# Fitting an Antibody to Acylphosphatase

How can a protein grip a surface that mixes charged arginines, aromatic rings and a glycine-rich loop offering mostly backbone? That was the problem posed to an antibody Fv by this site on an acylphosphatase from Phycisphaerae. Every structure and binding outcome here was computed, and none was measured.

Our target: MSVTRRVVIFAGRVQGVGFRYTACELAKPLRFSGTVRNLADGTVELVAEGYDQDIDQLVRDLRERFAGFILNVVQTTAPPEGLVGPVKVIY

Our starting antibody: VH: EVQLVESGGGLVQPGGSLRLSCAASGFTFSDYWMSWVRQAPGKGLEWVANINEAGTIIYYLDSLKGRFTISRDNAKNSLYLQMNSLRAEDTAVYYCARLDESIGGQFDPWGQGTLVTVSS VL: DIQMTQSPSSLSASVGDRVTITCRASQGFSFLGAWYQQKPGKAPKLLLYAASTRHSGVPSRFSGSGSGTDFTLTISSLQPEDFATYYCQQNYFGEITFGQGTKVEIK

Here is the predicted structure of the unmutated complex.
């Protein structure tokens, strides 16, 4: 029912490995808007706005594709900010 | 048009040092990981090193750690490779390449390469 | 340590032939595999990424596929300009490895 905003931080060997590309490809069939970017501390940030089950699916798919190389996933919720469009890489 | 231009290659004796440079243009250099890839004469491609946007995350081919140092200067749109304690097996054409996450973390484009010859 | 084995190491074929080059990784993921073409005296050029996606400007006669740790490059109708060496490549969590290359000669 409600659209949520979720900030997901992936830690591990996640930069320079096609992670952001894969996140965008896996997100295409899902119903949410978002961004992925590399953070200076070596993590990848996914910001997603949509239904929780769709966001959960993307996180599960990424953990499966990068199994053994994602060391930690931290998720927080925030009020929606009106993201539109598909998940895209930002810098 | 995206361009990468290497320089600094030449003839050097074993045990010597050499610094390669790569000048980037046509894109926002600070948004991309950058790489060095080398090719010995008549041989295949060998990855040397990657460096992230900020220069804070670096990967090396294990056999080159301690001898080679990749660095970048985003204000000058330039990538560098410092090569120390050079050996004959380091003789190769050294290519600068951009690592592009939008195509799955692959190299595009490549520079034209600069030749390093390590010989007595 | 990741090993990338290309097969064959070299081949000769006629214009119009279908050519297939295979690459086997000792471990890794074919879904992010890439292929490069290199002509003598020139830098490599990206042909395919993500196993099967053609890079911009690559002719449709080049195609790719991947399954497990294996991925292939197919040239459906070999042209005289396809005389080159082809390399597969994988980025396995920051460890980048190339195959040893396949030299394609056209008779």
């Amino acid at each position: 029912m409600s659209v949520t905003r979720r900030v997901v931080i992936f830690a591990g060997r996640v930069q320079g490995v096609g992670f952001r590309y894969t996140a965008c490809e896996l997100a295409k069939p899902l119903r949410f808007s978002g961004t992925v970017r590399n953070l200076a501390d070596g993590t990848v940030e996914l910001v997603a706005e949509g239904y929780d089950q769709d966001i959960d699916q993307l996180v599960r798919d990424l953990r499966e594709r990068f199994a053994g190389f994602i060391l930690n996933v931290v998720q927080t919720t925030a009020p929606p900010e009106g993201l539109v469009g598909p998940v895209k890489v930002i810098y | 048009e995206v361009q990468l231009v290497e320089s600094g290659g030449g003839l050097v004796q074993p045990g010597g040092s050499l610094r390669l440079s790569c000048a980037a243009s046509g894109f926002t250099f600070s948004d991309y990981w950058m790489s060095w890839v080398r090719q010995a004469p008549g041989k295949g491609l060998e990855w040397v090193a990657n460096i992230n946007e900020a220069g804070t995350i670096i990967y090396y081919l294990d056999s080159l750690k301690g001898r080679f140092t990749i660095s970048r200067d985003n204000a000058k749109n330039s990538l560098y490779l410092q090569m120390n304690s050079l050996r004959a097996e380091d003789t190769a054409v050294y290519y600068c390449a951009r690592l592009d996450e939008s195509i799955g973390g692959q190299f595009d484009p490549w520079g034209q390469g600069t030749l390093v010859t390590v010989s007595s | 340590d990741i090993q990338m084995t290309q097969s064959p190491s070299s081949l000769s074929a006629s214009v119009g032939d279908r050519v297939t080059i295979t690459c086997r990784a000792s471990q890794g993921f074919s879904f992010l595999g890439a292929w490069y073409q290199q002509k003598p005296g020139k830098a490599p050029k990206l042909l395919l990424y993500a196993a099967s996606t053609r890079h911009s400007g690559v002719p449709s006669r080049f195609s790719g596929s991947g399954s497990g740790t294996d991925f292939t490059l197919t040239i459906s109708s070999l042209q005289p300009e396809d005389f080159a060496t082809y390399y597969c490549q994988q980025n396995y969590f920051g460890e980048i490895t190339f195959g040893q290359g396949t030299k394609v000669e056209i008779k």

Numbering runs sequentially along each chain. Antibody residues carry VH or VL, and unprefixed residues belong to the target. Each candidate was built on, and compared with, the best design so far, the incumbent.

## 1. VH Y59F, VL L32I

VH Tyr59 rested against Arg13, and VL Leu32 against Tyr21. The prediction classed this pair of mutations as affinity-reducing.

VH Phe59 still met Arg13, but VL Ile32 left Tyr21 and only grazed Val17. VH Glu53 also lost its salt bridge to Arg20. Isoleucine's branching may have fitted poorly, though neither mutation was tested alone.

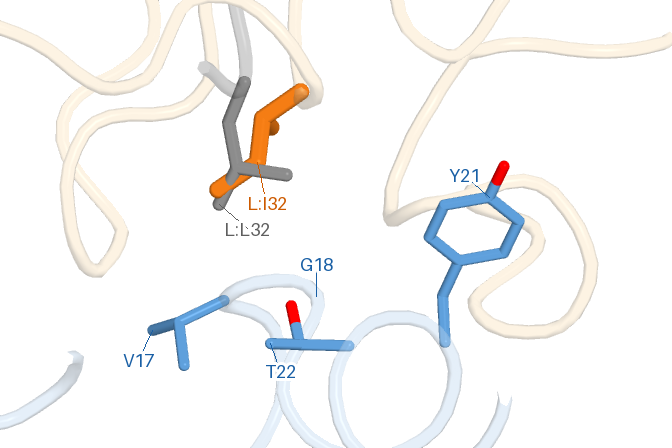
VL L32I near Val17 and Tyr21, with the old side chain gray, the new one orange and target residues blue. Here and below, any dashes link polar atoms that lie close in one sampled model; the description keeps to bonds found in a majority of the models.

## 2. VH E101Y, VL Y49F, VL Y92F

In CDR-H3, VH Glu101 paired with Arg20 and hydrogen-bonded to the Gly18 backbone. VL Tyr49 touched Tyr21, and VL Tyr92 touched Phe69. In the model, these mutations appeared to leave the antibody far worse at binding.

No reliable pose emerged. Removing the carboxylate beside Arg20 was a plausible cause.

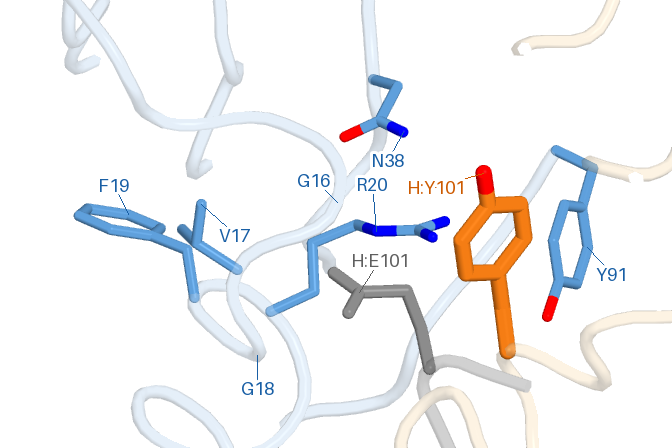
VH E101Y near Gly18, Arg20 and Asn38.

## 3. VH I103V

VH Ile103, in CDR-H3, only brushed Tyr21. With valine there, engagement was predicted to be enhanced, and this candidate became the incumbent.

VH Val103 made no lasting contact, while VL Leu32 gained one with Gly18. Perhaps the smaller side chain let neighboring loops settle.

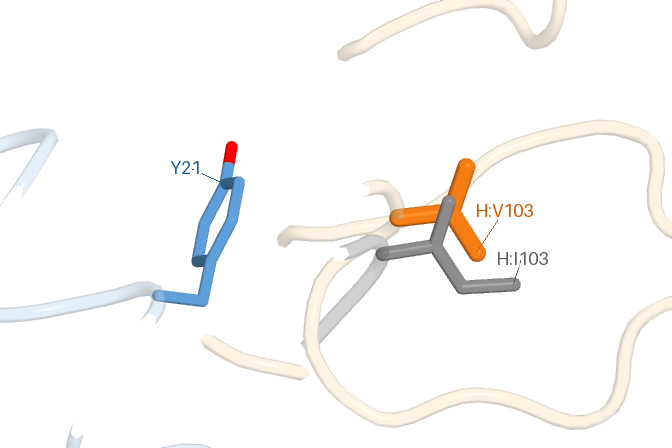
VH I103V near Tyr21.

## 4. VH G105M, VL F93K

VH Gly105 had no stable partner. VL Phe93, in CDR-L3, lay against Arg13, Phe66 and Phe69. The variant was modelled as a better binder than the incumbent and replaced it.

VH Met105 covered Gly16 and Gly18. VL Lys93 gave up Phe66, kept its other contacts and hydrogen-bonded to the Gly68 backbone. Either flexible side chain could have helped by reaching backbone that glycine leaves accessible.

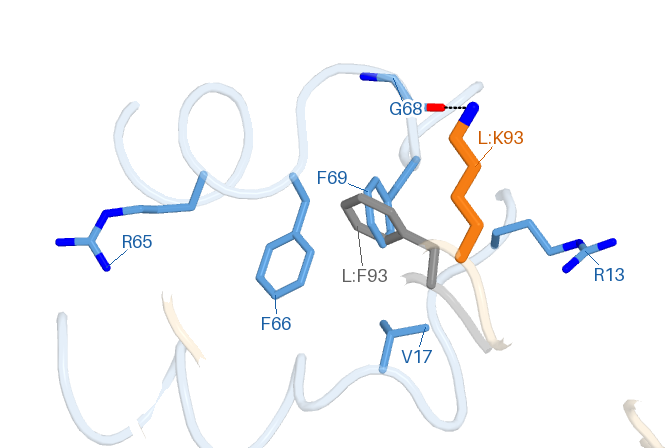
VL F93K near Arg13, Phe66, Gly68 and Phe69.

## 5. VH E101D

VH Glu101 now bonded to the backbones of Arg20 and Tyr21, besides forming its salt bridge. The aspartate variant was expected to bind less avidly than the incumbent.

VH Asp101 kept the bridge and bonded to Gly16 and Asn38, but the pose moved. VH Glu53 lost Arg20 and Asn38, and VH Asp31 lost Tyr91. The shorter acid probably reached its partners at their expense.

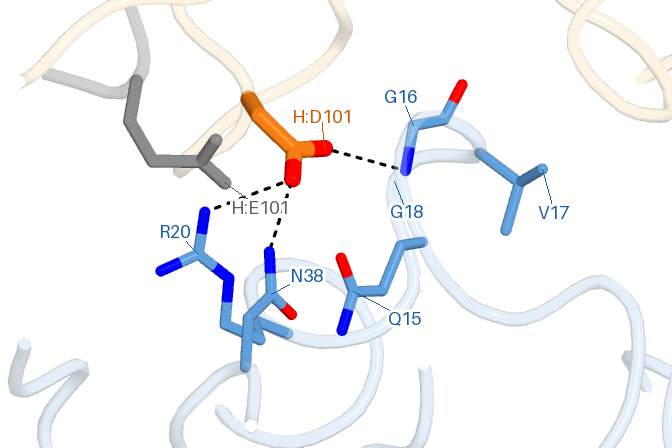
VH E101D near Gly16, Arg20 and Asn38, with the old binder overlaid on the new pose.

## 6. VH E101D, VH S102A, VL T53N

VH Glu101 held Arg20, VH Ser102 skimmed Tyr21, and VL Thr53 had no regular contact. With these mutations, computed affinity decreased sharply.

VH Ala102 reached Val89 and VL Asn53 grazed Tyr21, but VH Asp31 and VH Glu53 again let go. The shortened acid likely contributed, though the contacts did not explain the steeper fall.

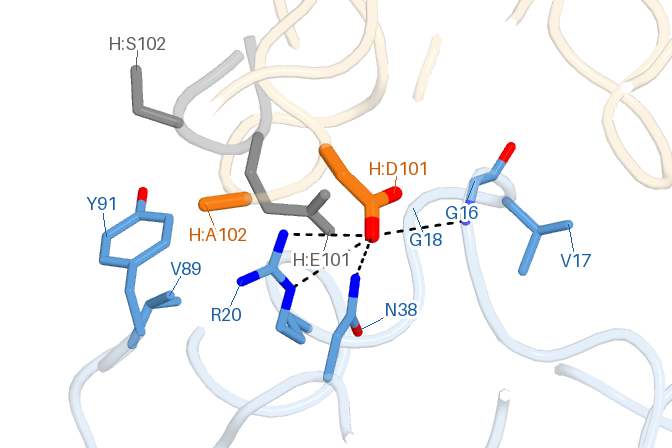
VH E101D and VH S102A near Arg20, Asn38 and Val89.

## 7. VH S102I

VH Ser102 sat at the fringe of Tyr21. The prediction marked isoleucine as strongly affinity-reducing.

VH Ile102 pressed against Val89 and Tyr91, while VH Asp31 and VH Glu53 lost their partners. Its branched bulk may have bought hydrophobic contact by displacing more valuable polar bonds.

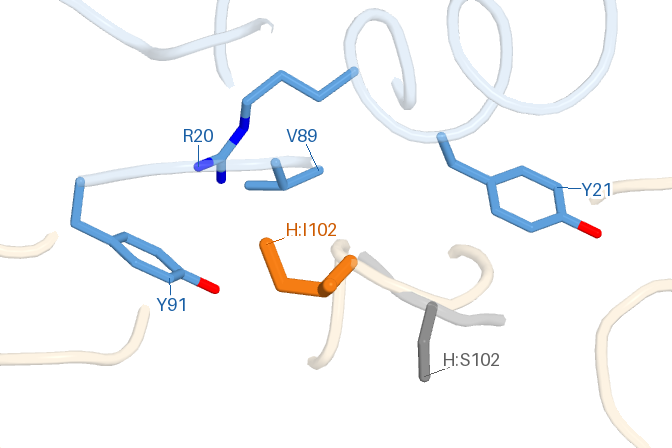
VH S102I near Val89 and Tyr91.

## 8. VL G94Y

VL Gly94, in CDR-L3, lightly touched Val17. In the model, tyrosine appeared to make binding much worse.

The ring merely brushed Arg13 and Val17, and the VH Asp31 and VH Glu53 contacts vanished. This loop may have needed glycine's smallness or backbone freedom.

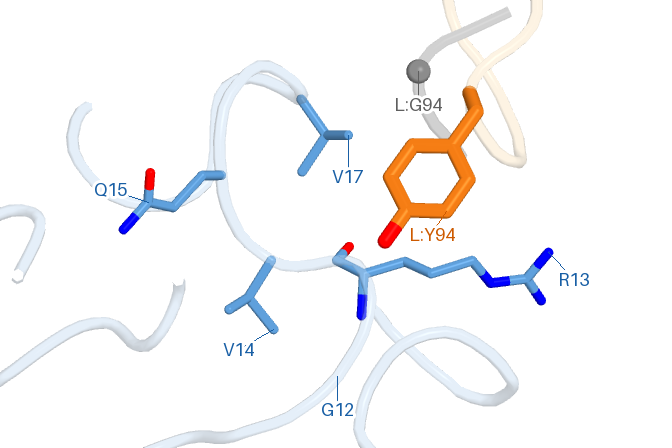
VL G94Y near Arg13 and Val17.

## 9. VH D31L, VH Y59S, VH S102Y

VH Asp31 met Tyr91, VH Tyr59 engaged Arg13 and the Gln15 backbone, and VH Ser102 grazed Tyr21. With all three replaced, engagement was predicted to be severely impaired.

VH Leu31 and VH Ser59 held nothing. VH Tyr102 lay against Arg20, Tyr21 and Val89, while VH Glu53 disengaged. Lost contacts and crowding could both have mattered.

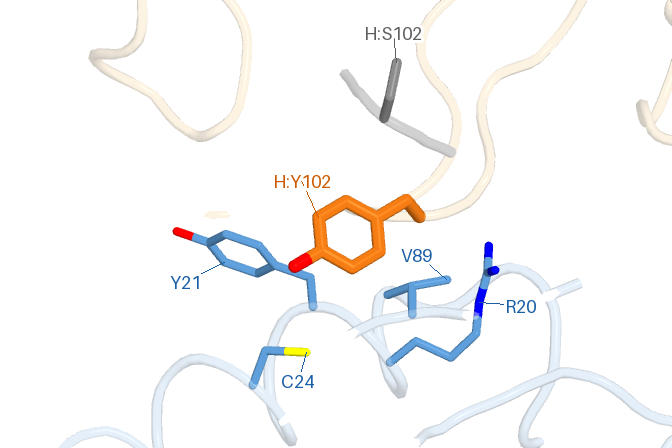
VH S102Y near Arg20, Tyr21 and Val89, with the old binder overlaid on the new pose.

## 10. VH G104E

VH Gly104 lay just within reach of Gly18 and Tyr21. The variant was modelled as a far worse binder than the incumbent.

VH Glu104 only skimmed Tyr21, and the antibody shifted, detaching VH Asp31 and VH Glu53. An unpaired charge was probably a poor substitute for a compact, flexible residue.

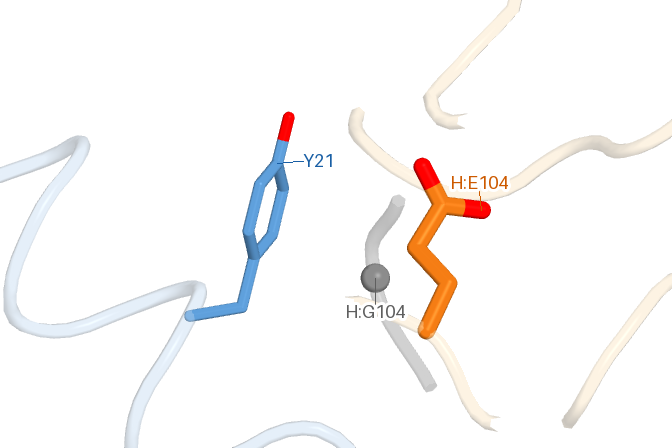
VH G104E near Tyr21.

## 11. VH E53P

From CDR-H2, VH Glu53 formed a salt bridge with Arg20 and a hydrogen bond with Asn38. The proline variant was expected to bind much less avidly.

Proline could supply neither bond, and the pose changed. This suggested that the glutamate mattered in itself, although proline might also have distorted the loop.

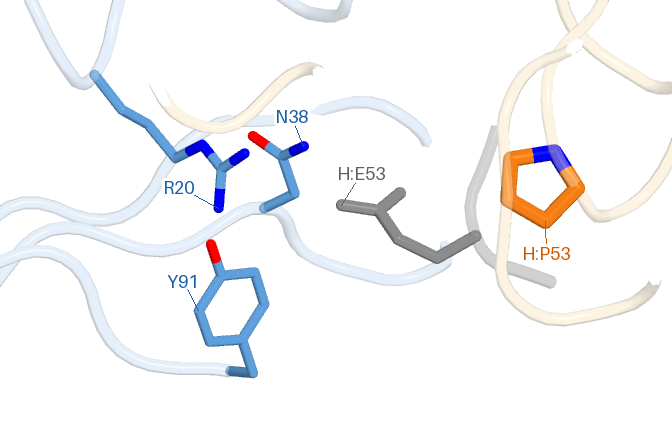
VH E53P near Arg20 and Asn38.

## 12. VH D31K, VH E53L, VL Y49R

VH Asp31 contacted Tyr91, VH Glu53 held Arg20 and Asn38, and framework residue VL Tyr49 met Tyr21. As a result of these mutations, predicted affinity fell steeply.

None of the replacements kept a steady contact. Removing two acids while adding two bases likely suited this arginine-bearing surface badly.

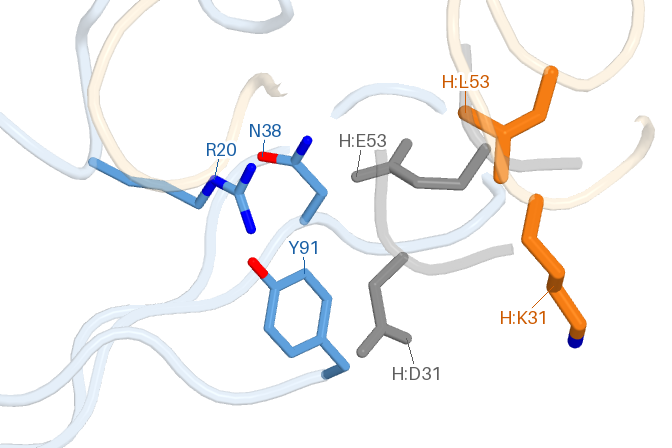
VH E53L and VH D31K near Arg20, Asn38 and Tyr91.

## 13. VH D31Y, VH E101I, VL N91R

VH Asp31 touched Tyr91, VH Glu101 gripped Arg20 and Tyr21, and VL Asn91 bonded to the Gly16 backbone. The computed verdict was strongly affinity-reducing.

The antibody could not be placed with confidence. Candidate 2 had also removed the acid at VH position 101, which hinted at a shared cause without isolating it.

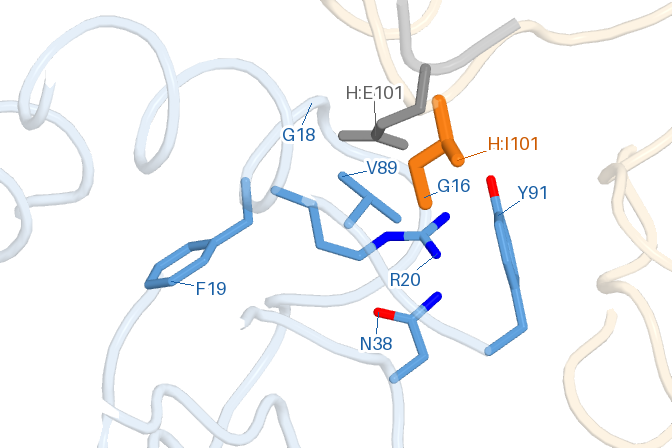
VH E101I near Gly18 and Arg20, with the variant overlaid on the earlier design's pose.

## 14. VH M105P, VL F31L

VH Met105 covered Gly16 and Gly18, while VL Phe31 leaned on the helical residues Thr22, Arg65 and Phe66. In the model, the pair appeared to leave binding far weaker.

VH Pro105 retained only Gly18, VL Leu31 moved to Tyr21 and Glu25, and VH Asp31 and VH Glu53 came loose. Either a stiffened loop or the missing ring might have been responsible.

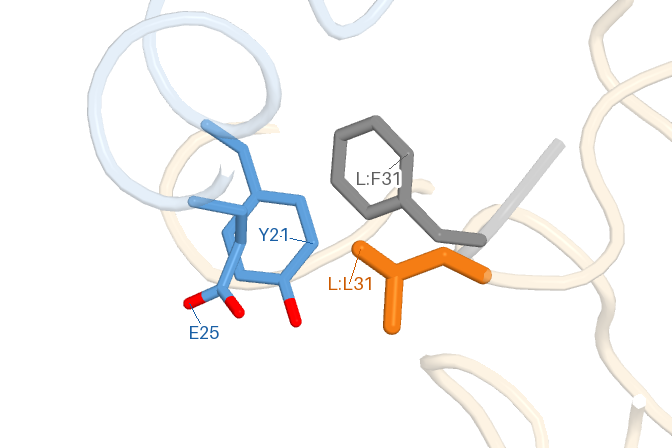
VL F31L near Tyr21 and Glu25, with the old binder overlaid on the new pose.

## 15. VH I57L, VH Y59R, VH G104D

VH Ile57 touched Gln15, VH Tyr59 engaged Arg13 and Gln15, and VH Gly104 brushed Gly18 and Tyr21. Taking on these mutations was predicted to impair engagement greatly.

The Gln15 contacts survived, but VH Arg59 put positive charge beside Arg13, and VH Asp104 found no partner. Repulsion and the loss of glycine were both plausible costs.

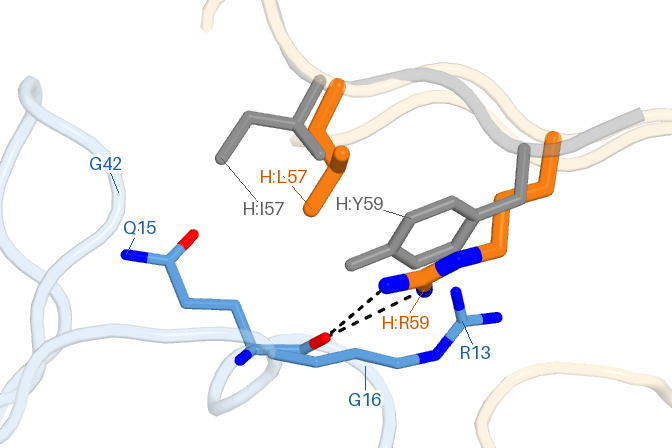
VH Y59R and VH I57L near Arg13 and Gln15.

## 16. VH S102Y, VL F31Y, VL K93D

VH Ser102 grazed Tyr21; VL Phe31 met Thr22, Arg65 and Phe66; and VL Lys93 met Arg13, Gly68 and Phe69. The variant was computed to be a much poorer binder than the incumbent.

VL Asp93 gained a salt bridge to Arg13 but lost Gly68, and VL Tyr31 hydrogen-bonded to Thr22 and Arg65. Yet the pose moved and VH Glu53 let go, possibly because VH Tyr102 crowded Arg20.

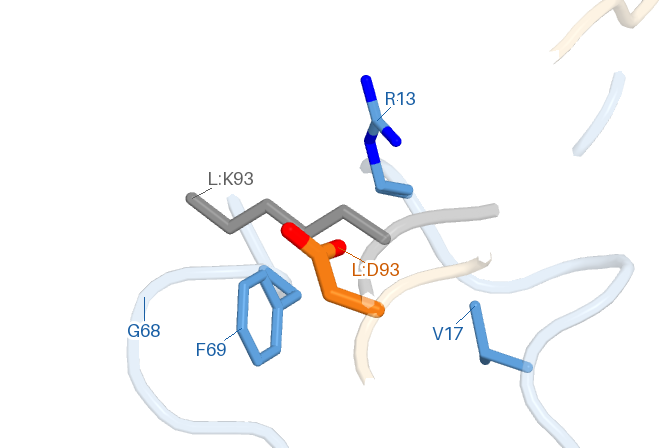
VL K93D near Arg13, Gly68 and Phe69.

## 17. VH L99F, VH S102A, VH V103G

VH Leu99 had no persistent contact, while VH Ser102 and VH Val103 scarcely reached Tyr21. This candidate was expected to bind more avidly than the incumbent, and it took over.

VH Ala102 nestled against Arg20 and Val89, whereas VH Phe99 and VH Gly103 made little or no contact. CDR-H2 gained hydrogen bonds to Gln15 and Ala40. VH Glu101 lost its bonds to the Arg20 and Tyr21 backbones, but both salt bridges to Arg20 survived. Smaller residues at the loop tip may have eased the fit, though no single mutation could be credited.

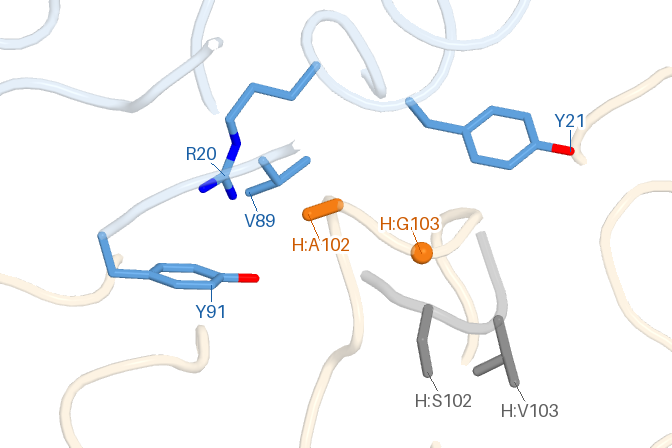
VH S102A and VH V103G near Arg20, Tyr21 and Val89, with the old binder overlaid on the new pose.

## What the predictions favored

Candidate 17 was the overall best, with far better predicted binding than the start. It carried VH L99F, VH S102A, VH I103G (by way of valine), VH G105M and VL F93K.

Its sequence: VH: EVQLVESGGGLVQPGGSLRLSCAASGFTFSDYWMSWVRQAPGKGLEWVANINEAGTIIYYLDSLKGRFTISRDNAKNSLYLQMNSLRAEDTAVYYCARFDEAGGMQFDPWGQGTLVTVSS VL: DIQMTQSPSSLSASVGDRVTITCRASQGFSFLGAWYQQKPGKAPKLLLYAASTRHSGVPSRFSGSGSGTDFTLTISSLQPEDFATYYCQQNYKGEITFGQGTKVEIK

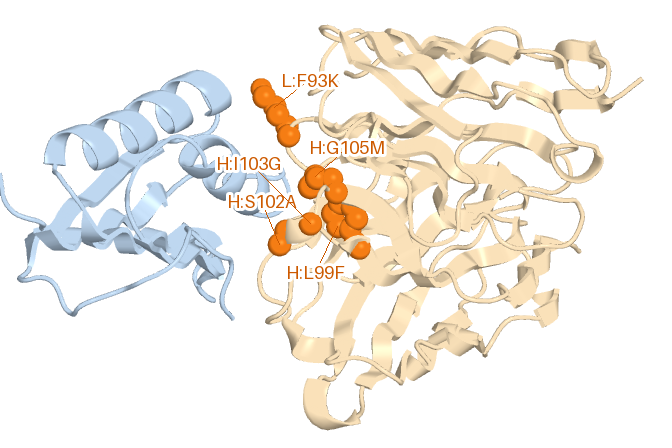
The final complex, with the target pale blue, the binder pale orange and side chains that differ from the start as orange spheres.

Above all, the predictions favored two glutamates around Arg20, with VH Glu53 also reaching Asn38 and VH Glu101 bonding to the backbone from Gly16 to Gly18. VH Trp33 and flexible VH Met105 covered that loop, and VH Tyr59 bonded to Gln15. Hydrophobic VL Leu32 met Tyr21, while aromatic VL Tyr92 and the long chain of VL Lys93 met Phe69.

They also favored small residues at VH positions 102 and 103, and glycine at VH 104 and VL 94. They argued against shortening VH Glu101, removing either acid, or adding bulk at VH 102, and more tentatively against positive charge at VH 59. In these models, no new contact made up for losing the hold of VH Glu53 on Arg20.